Mutating a minibinder against an AsnC/Lrp ligand binding domain

The target is a transcription regulator from Gammaproteobacteria that contains an AsnC/Lrp ligand binding domain, and the sequence used may be just one domain of it.

Target sequence: MALLDGTKLNCGVTVFVSIRTNQHTAAWLKKFASVVTDFPEVVEFYRMSGETDYLLRVVVPDIAAYDNFYQRLIEAVDLSDVSSSFAMEQIKYTTSLPLNYA

The starting design is a helical minibinder of 91 residues: SPLELLLRYGLQLLEVAMAKSDERIRRNSANLFSQIMRQVIREARAAGERALERQARRDYRRYRRLVREGRLSEAFAFGERAVRAEMRLLQ

Here is the predicted structure of the unmutated complex.
Amino acid sequence: MALLDGTKLNCGVTVFVSIRTNQHTAAWLKKFASVVTDFPEVVEFYRMSGETDYLLRVVVPDIAAYDNFYQRLIEAVDLSDVSSSFAMEQIKYTTSLPLNYA
Amino acid sequence: SPLELLLRYGLQLLEVAMAKSDERIRRNSANLFSQIMRQVIREARAAGERALERQARRDYRRYRRLVREGRLSEAFAFGERAVRAEMRLLQ
């Protein structure tokens, strides 16, 4: 699979979105996962241990596009607590798995 | 630079925030801008930008008070002026 440079494709802003919810039913999770998966801006989606329930990696061309994404997200799913952090620098990125762990 | 990126993001964020009426959107923008302001202070200190660090700390205290009092429109307007002043110190 070819990796694309987001800055060359006008996808120069990465935002990590941490989500906490008081909704813990399987039905809610299934709907939430379906909704989030349909957002093309969401390039990674994780269920987390600890204080954060879900973590999204969101890629957009600029802050206005992020604001538009956020508005669509909160209109599509009732979320309790959402926190966003802009990625200031991508110090390392690879899709290669470390193969030396046995 | 990290400082230029943060200040640019801050202006863009405030521009879209001032155009919104939805309270959930505005509150998210207020919290995110607070994060940007705190990071500007950290980056200014790390870069040895003493005048900028002092100004950013004063601006953050004033902004935070407005947000705590629920005066989001005033907070956003002040934030925009603060970022522009901080950008001039950086140049």
């Amino acid at each position: 699979m070819a990796l694309l440079d987001g800055t060359k494709l006008n996808c120069g802003v990465t935002v990590f979105v941490s989500i906490r919810t008081n909704q813990h039913t399987a039905a809610w999770l299934k709907k939430f996962a379906s909704v989030v998966t349909d957002f093309p801006e969401v390039v990674e989606f994780y269920r987390m241990s600890g204080e954060t329930d879900y973590l999204l990696r969101v890629v957009v061309p600029d802050i206005a596009a992020y604001d538009n994404f956020y508005q669509r997200l909160i209109e599509a799913v009732d979320l309790s607590d959402v926190s966003s952090s802009f990625a200031m620098e991508q110090i390392k990125y690879t899709t290669s798995l470390p193969l030396n762990y046995a | 630079s990290p400082l230029e990126l943060l200040l640019r993001y801050g202006l863009q964020l405030l521009e879209v925030a001032m155009a919104k009426s939805d309270e959930r959107i505005r509150r998210n923008s207020a919290n995110l801008f607070s994060q940007i302001m705190r990071q500007v202070i950290r980056e200014a200190r790390a870069a040895g930008e003493r005048a900028l660090e002092r100004q950013a700390r004063r601006d953050y205290r004033r902004y935070r008070r407005l947000v705590r009092e629920g005066r989001l429109s005033e907070a956003f307007a002040f934030g925009e002026r603060a970022v522009r002043a901080e950008m001039r110190l950086l140049q």

The site on the target spans a helical face (I63, A64, Y66, D67, Y70, Q71, I74, E75), neighbouring strands (V13 and V82 to F86) and loop residues including M88. At the start, the binder's first helix lies against I63, F86 and M88, while its second runs from I74 across to M88. All structures and effects on binding described here are computed predictions, not laboratory measurements. Each mutant is made from the best design so far and compared with it.

Does Q35R undermine what the starting design already does well against the target?

Result: No, it is predicted to build on it, and R35 is carried forward. In the binder's second helix, Q35 hydrogen bonds to the backbone of target S84. The longer, positive arginine instead forms a salt bridge with target D81 and rests against S83. The pose also shifts: binder I25 and N28 gain hydrogen bonds to target Q71, while K20 loses its own. The gain may owe as much to this repositioning as to the salt bridge.

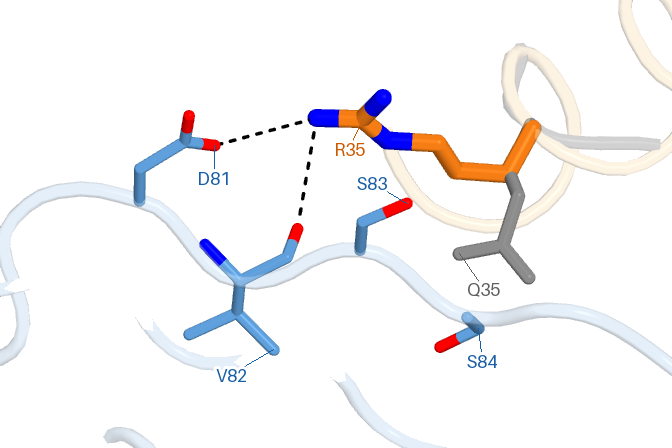
Q35R near target D81, V82, S83 and S84, with the old binder laid onto the new pose; in close-ups the old side chain is gray, the new one orange and the target's residues blue. Here and below, any dashes link polar atoms that lie close in one sampled model; the description keeps to bonds found in a majority of the models.

Do P2S, Q12F and Q39K together improve complementarity with the target?

Result: No, predicted binding worsens greatly. In the binder's first helix, P2 touches target M88 and Q12 touches I63. In its second, Q39 lies against target F86 and hydrogen bonds to its backbone. The mutant cannot be placed reliably on the target, so there are no new contacts to inspect, and no single mutation can be blamed.

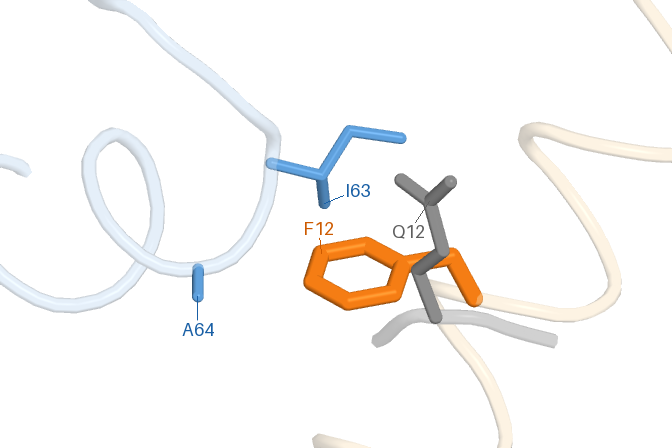
Q12F beside target I63 and A64.

Is Y9L bad news for binding?

Result: Yes, predicted binding suffers. Y9, in the binder's first helix, sits against a hydrophobic patch formed by target V13, I63 and F86. Leucine only grazes these residues, and binder Q12 loses contact with I63. Leucine is hydrophobic too, but seems too short to cover the patch.

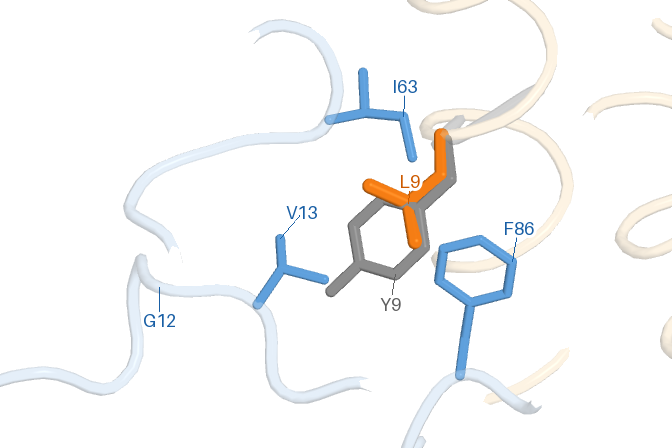
Y9L with target G12, V13, I63 and F86.

Is I36T expected to be affinity-enhancing or affinity-reducing?

Result: It is expected to be strongly reducing. I36, in the binder's second helix, leans on the ring of target F86. With threonine, no dependable binding arrangement emerges. A smaller side chain bearing a hydroxyl is probably a poor partner for that nonpolar surface.

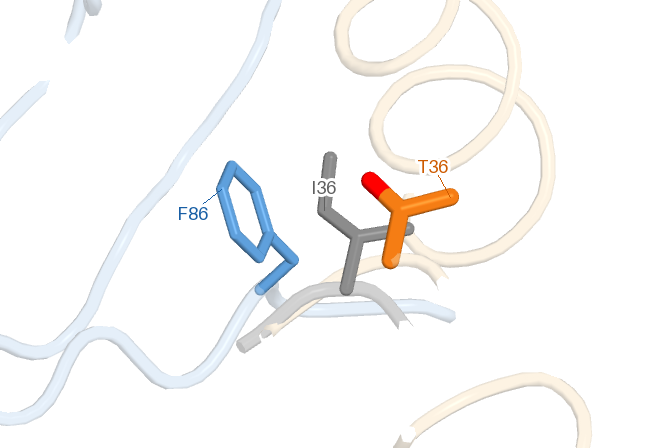
I36T near target F86, with the mutant laid onto the earlier design's pose.

Can L6M, Y9I and I36Y be regarded as beneficial for engaging the target?

Result: No, the combination is predicted to be detrimental. In the binder's first helix, M6 keeps leucine's contact with target M88 and adds F86, but I9 no longer reaches V13. Y36 makes only faint contact with target F86, and binder L32 loses D67 and F86. Losing the ring at position 9 may contribute, as with Y9L, though the effects cannot be separated.

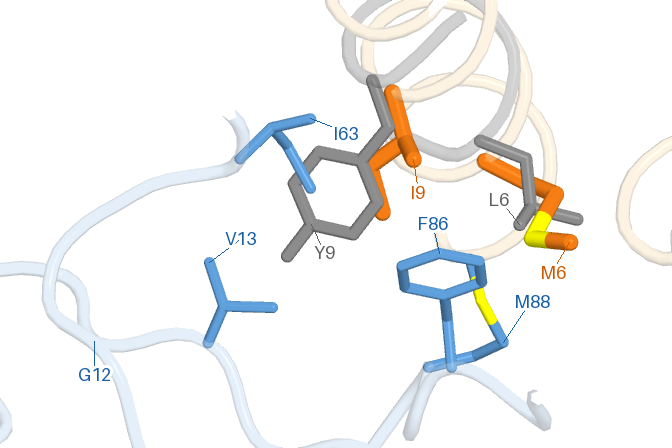
Y9I and L6M among target G12, V13, I63, F86 and M88.

If we swap in I36Q, does the binder hold onto the target any differently?

Result: Yes, in the prediction it loses much of its hold. The isoleucine that meets target F86 becomes a polar amide, and the modelled placement turns uncertain. Glutamine is longer than threonine yet fares similarly, suggesting that polarity is the shared problem.

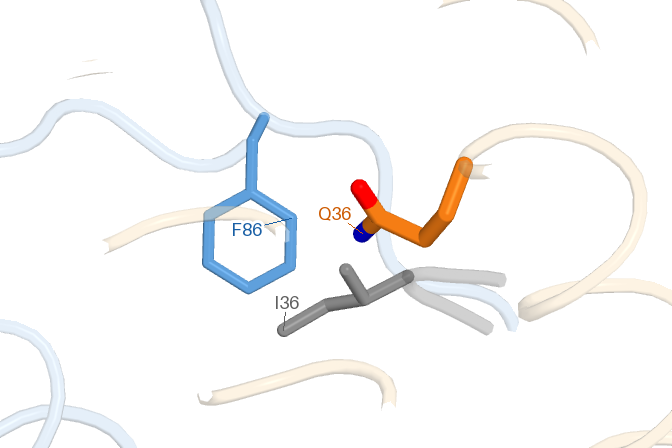
I36Q beside target F86.

Does K20M undermine what the best design so far already does well?

Result: Yes, it is predicted to undermine it severely. K20, in the loop between the binder's first two helices, forms a salt bridge with target D67. The methionine mutant has no trustworthy pose. Methionine offers similar length but neither a charge nor a hydrogen bond donor, so it probably leaves the aspartate short of a polar partner.

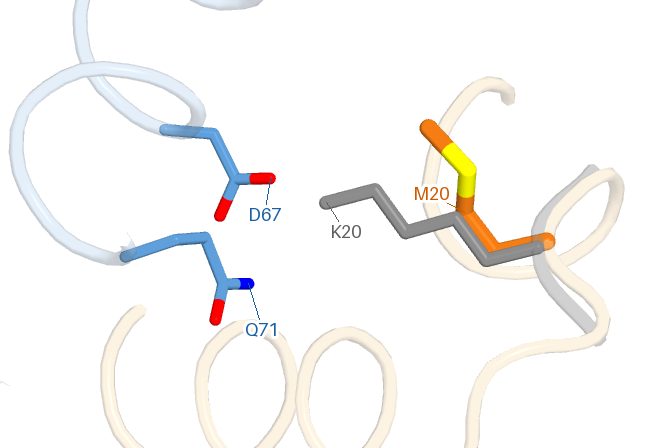
K20M near target D67 and Q71, with the mutant laid onto the earlier design's pose.

Does Y9F improve complementarity at the interface?

Result: No, predicted binding worsens. Phenylalanine still contacts target V13, I63 and F86, although binder L13 loses touch with I63. Only a hydroxyl is removed, and it has no evident hydrogen bond to the target, so the contacts do not fully explain the drop.

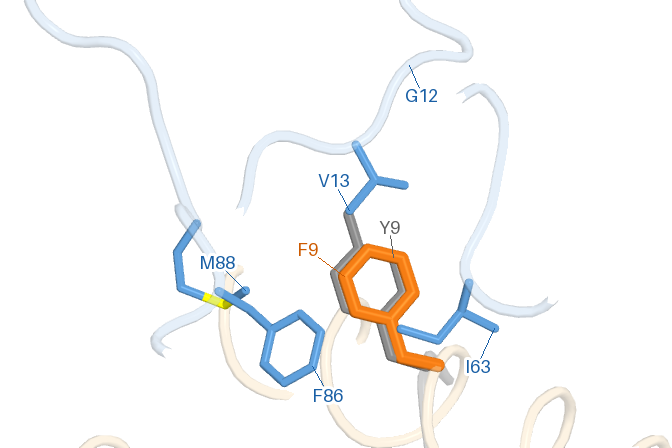
Y9F with target G12, V13, I63, F86 and M88.

Does N28D spell trouble for binding?

Result: Yes, predicted binding suffers badly. N28, in the binder's second helix, hydrogen bonds to target Q71 and rests against I74. With aspartate, the binder finds no convincing position. The shape is nearly the same, so the likely cause is the lost amide donor or the new negative charge beside a hydrophobic residue.

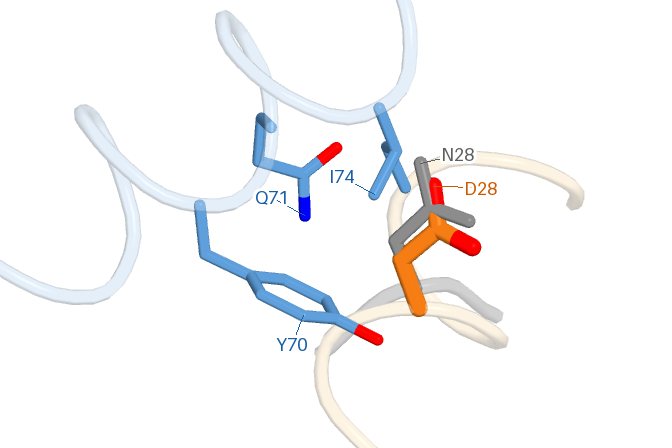
N28D near target Y70, Q71 and I74.

Should I25E be expected to enhance or reduce affinity?

Result: It is expected to enhance it, and E25 is carried forward. Early in the binder's second helix, isoleucine and glutamate both touch target Q71 and hydrogen bond to it through their backbone. The unchanged contacts do not explain the gain, though a polar side chain may suit this polar neighbourhood better.

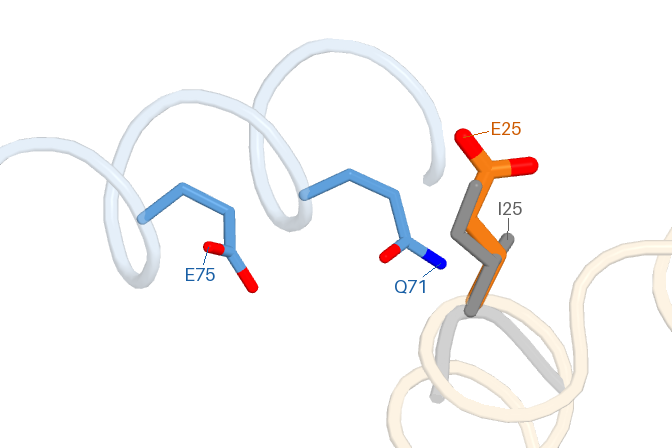
I25E beside target Q71 and E75.

Can N31Q with R35Q be regarded as beneficial for engaging the target?

Result: Yes, the pair is predicted to be beneficial, and both are carried forward. Binder position 31, in the second helix, only brushes target Y70 before and after. Position 35 returns to glutamine, giving up the salt bridge to target D81 but keeping the backbone bond to V82 and adding hydrogen bonds to Y70 and S84. An amide both donates and accepts, which suits these hydroxyl and backbone groups. Neither mutation is isolated, but the salt bridge is evidently dispensable here.

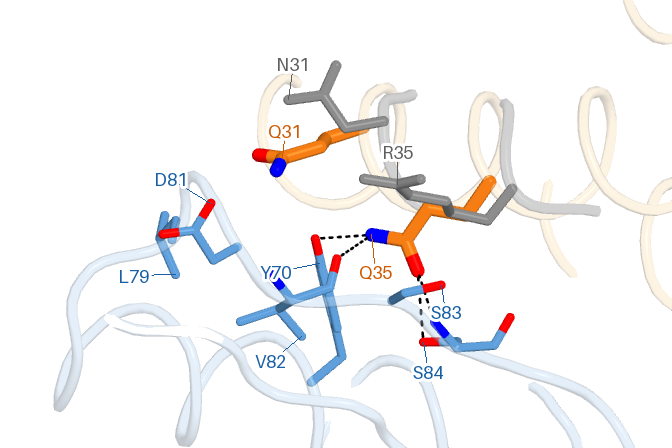
R35Q and N31Q near target Y70, D81, V82, S83 and S84.

With L3F, I36F and A82G swapped in, does the binder hold on any differently?

Result: Yes, it is predicted to hold on better, and all three are carried forward. Near the start of the binder's first helix, F3 reaches target M88, which leucine does not steadily touch. F36 stays hydrophobic but only skims target F86, while binder L13 trades contact with D67 for F86, and binder R42 gains a hydrogen bond to S85. Position 82, in the binder's fourth helix, has no steady target contact either way. Extra cover for M88 may help, but the credit belongs to the set.

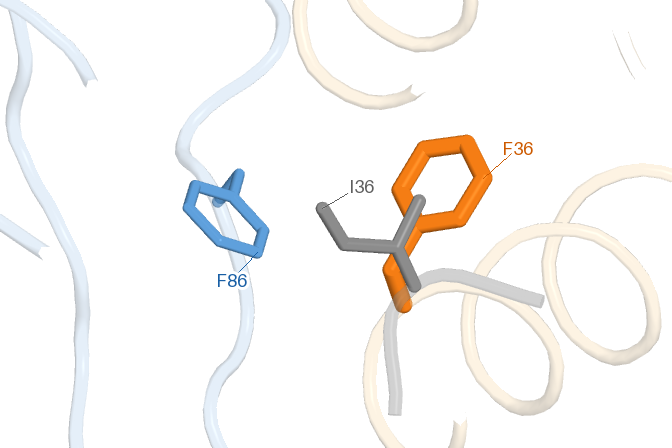
I36F beside target F86.

Does E25Q undermine the strengths of the best design so far?

Result: No, it keeps pace in the prediction, and E25 stays. Glutamine preserves both the contact and the backbone hydrogen bond with target Q71. The negative charge at binder position 25 therefore seems unnecessary.

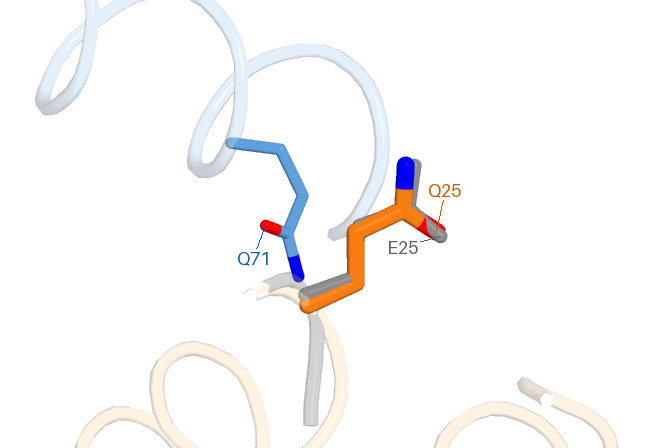
E25Q beside target Q71.

Do V16Y and L32N improve the fit to the target?

Result: No, predicted binding worsens sharply. Binder V16, in the first helix, fits against target A64 and D67, and L32, in the second, against Y66, D67 and Y70. The mutant adopts a different pose. Y16 spreads over target I63, Y66, D67 and F86 and hydrogen bonds to S84, while N32 bonds to the S84 backbone. These new contacts apparently cannot replace the snug fit of the original nonpolar pair.

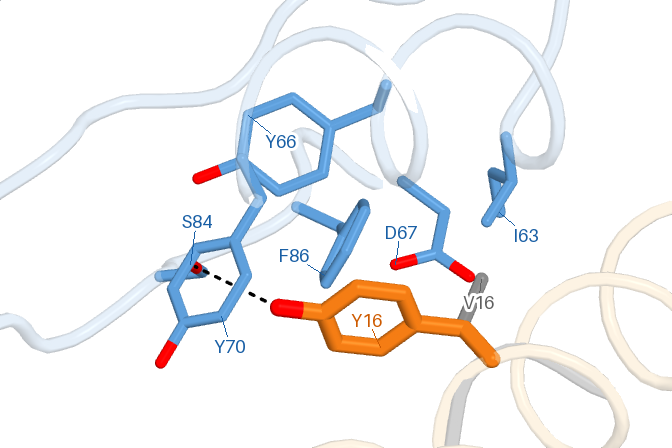
V16Y with target I63, Y66, D67, Y70, S84 and F86, with the old binder laid onto the new pose.

Is K20Y bad news for binding?

Result: No, the prediction is neutral, and K20 stays. Tyrosine replaces the salt bridge to target D67 with a hydrogen bond and lies against D67 and Q71. Set beside K20M, this suggests that binder position 20 needs a polar partner for the aspartate, though not necessarily a charged one.

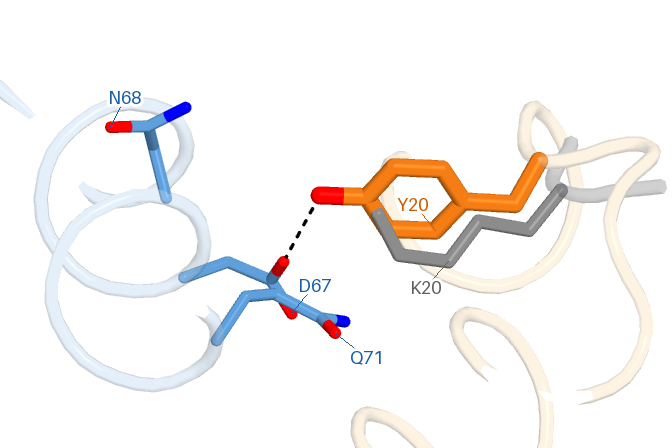
K20Y near target D67, N68 and Q71.

Are V16N and L32Y expected to be affinity-enhancing or affinity-reducing?

Result: They are expected to be strongly reducing. Binder N16 hardly meets target A64 and D67, where valine sits closely. Y32 keeps leucine's contacts and adds target F86, but binder E25 loses its backbone bond to Q71, and S29 its bond to D67. The polar residue at 16 or the bulkier one at 32 may unsettle the neighbouring hydrogen bonds.

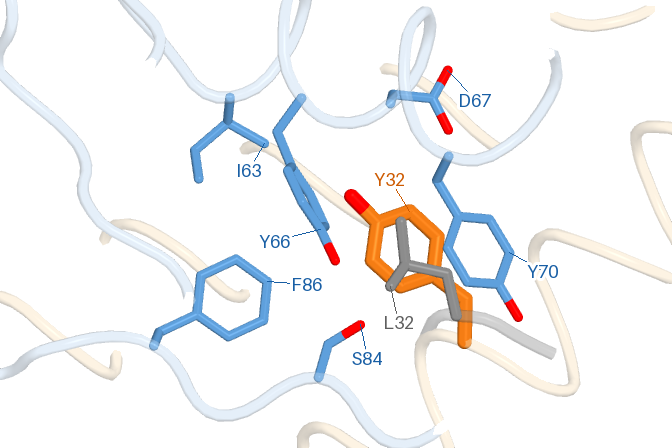
L32Y with target I63, Y66, D67, Y70, S84 and F86.

Can L6F, L13A and F36W be regarded as beneficial for engaging the target?

Result: No, together they are predicted to be detrimental. Binder F6 adds target F86 to its M88 contact, and W36 meets F86 more fully than phenylalanine does. However, A13 in the first helix loses F86 and scarcely reaches I63, while binder L5 loses M88 and Q39 loses F86. Larger rings nearby seem not to make up for the missing leucine, though they could also be part of the problem.

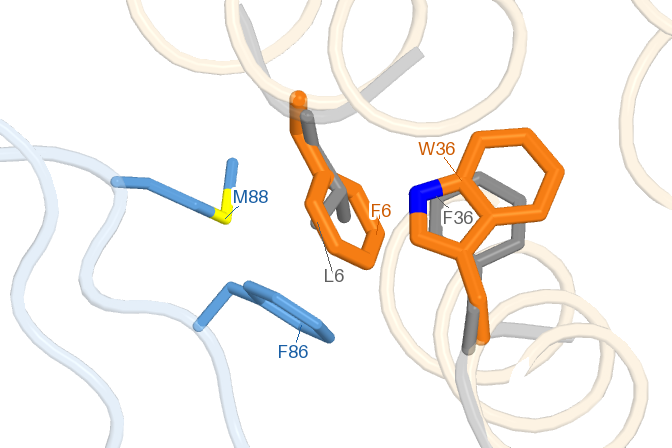
L6F and F36W near target F86 and M88.

The best design overall carries L3F, I25E, N31Q, I36F and A82G, with position 35 back at its original glutamine. It is predicted to bind far better than the starting design, with a confidently modelled interface.

Final sequence: SPFELLLRYGLQLLEVAMAKSDERERRNSAQLFSQFMRQVIREARAAGERALERQARRDYRRYRRLVREGRLSEAFAFGERGVRAEMRLLQ

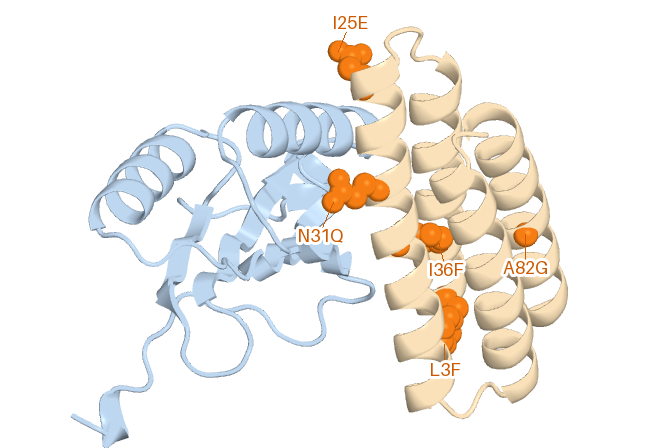
The whole final complex, with the target pale blue, the binder pale orange and side chains that differ from the start as orange spheres.

What does this target want from a binder? The predictions favor hydrophobic cover over its V13, I63, F86 and M88, supplied by binder F3, L5, L6, Y9 and L13. Tyrosine is preferred at 9 over both leucine and phenylalanine. Position 36 favors a nonpolar residue, isoleucine or, in the final combination, phenylalanine. Against the target's helix, V16 and L32 are best kept compact and nonpolar, though they are only tested as a pair.

Around that core, the predictions favor well-matched polar groups: lysine or tyrosine at binder position 20 for target D67, glutamate or glutamine at 25 and asparagine at 28 for Q71, and glutamine at 35 and 39 along the strand from V82 to F86. They disfavor threonine or glutamine at 36, methionine at 20, aspartate at 28, and added bulk that comes at the cost of existing contacts.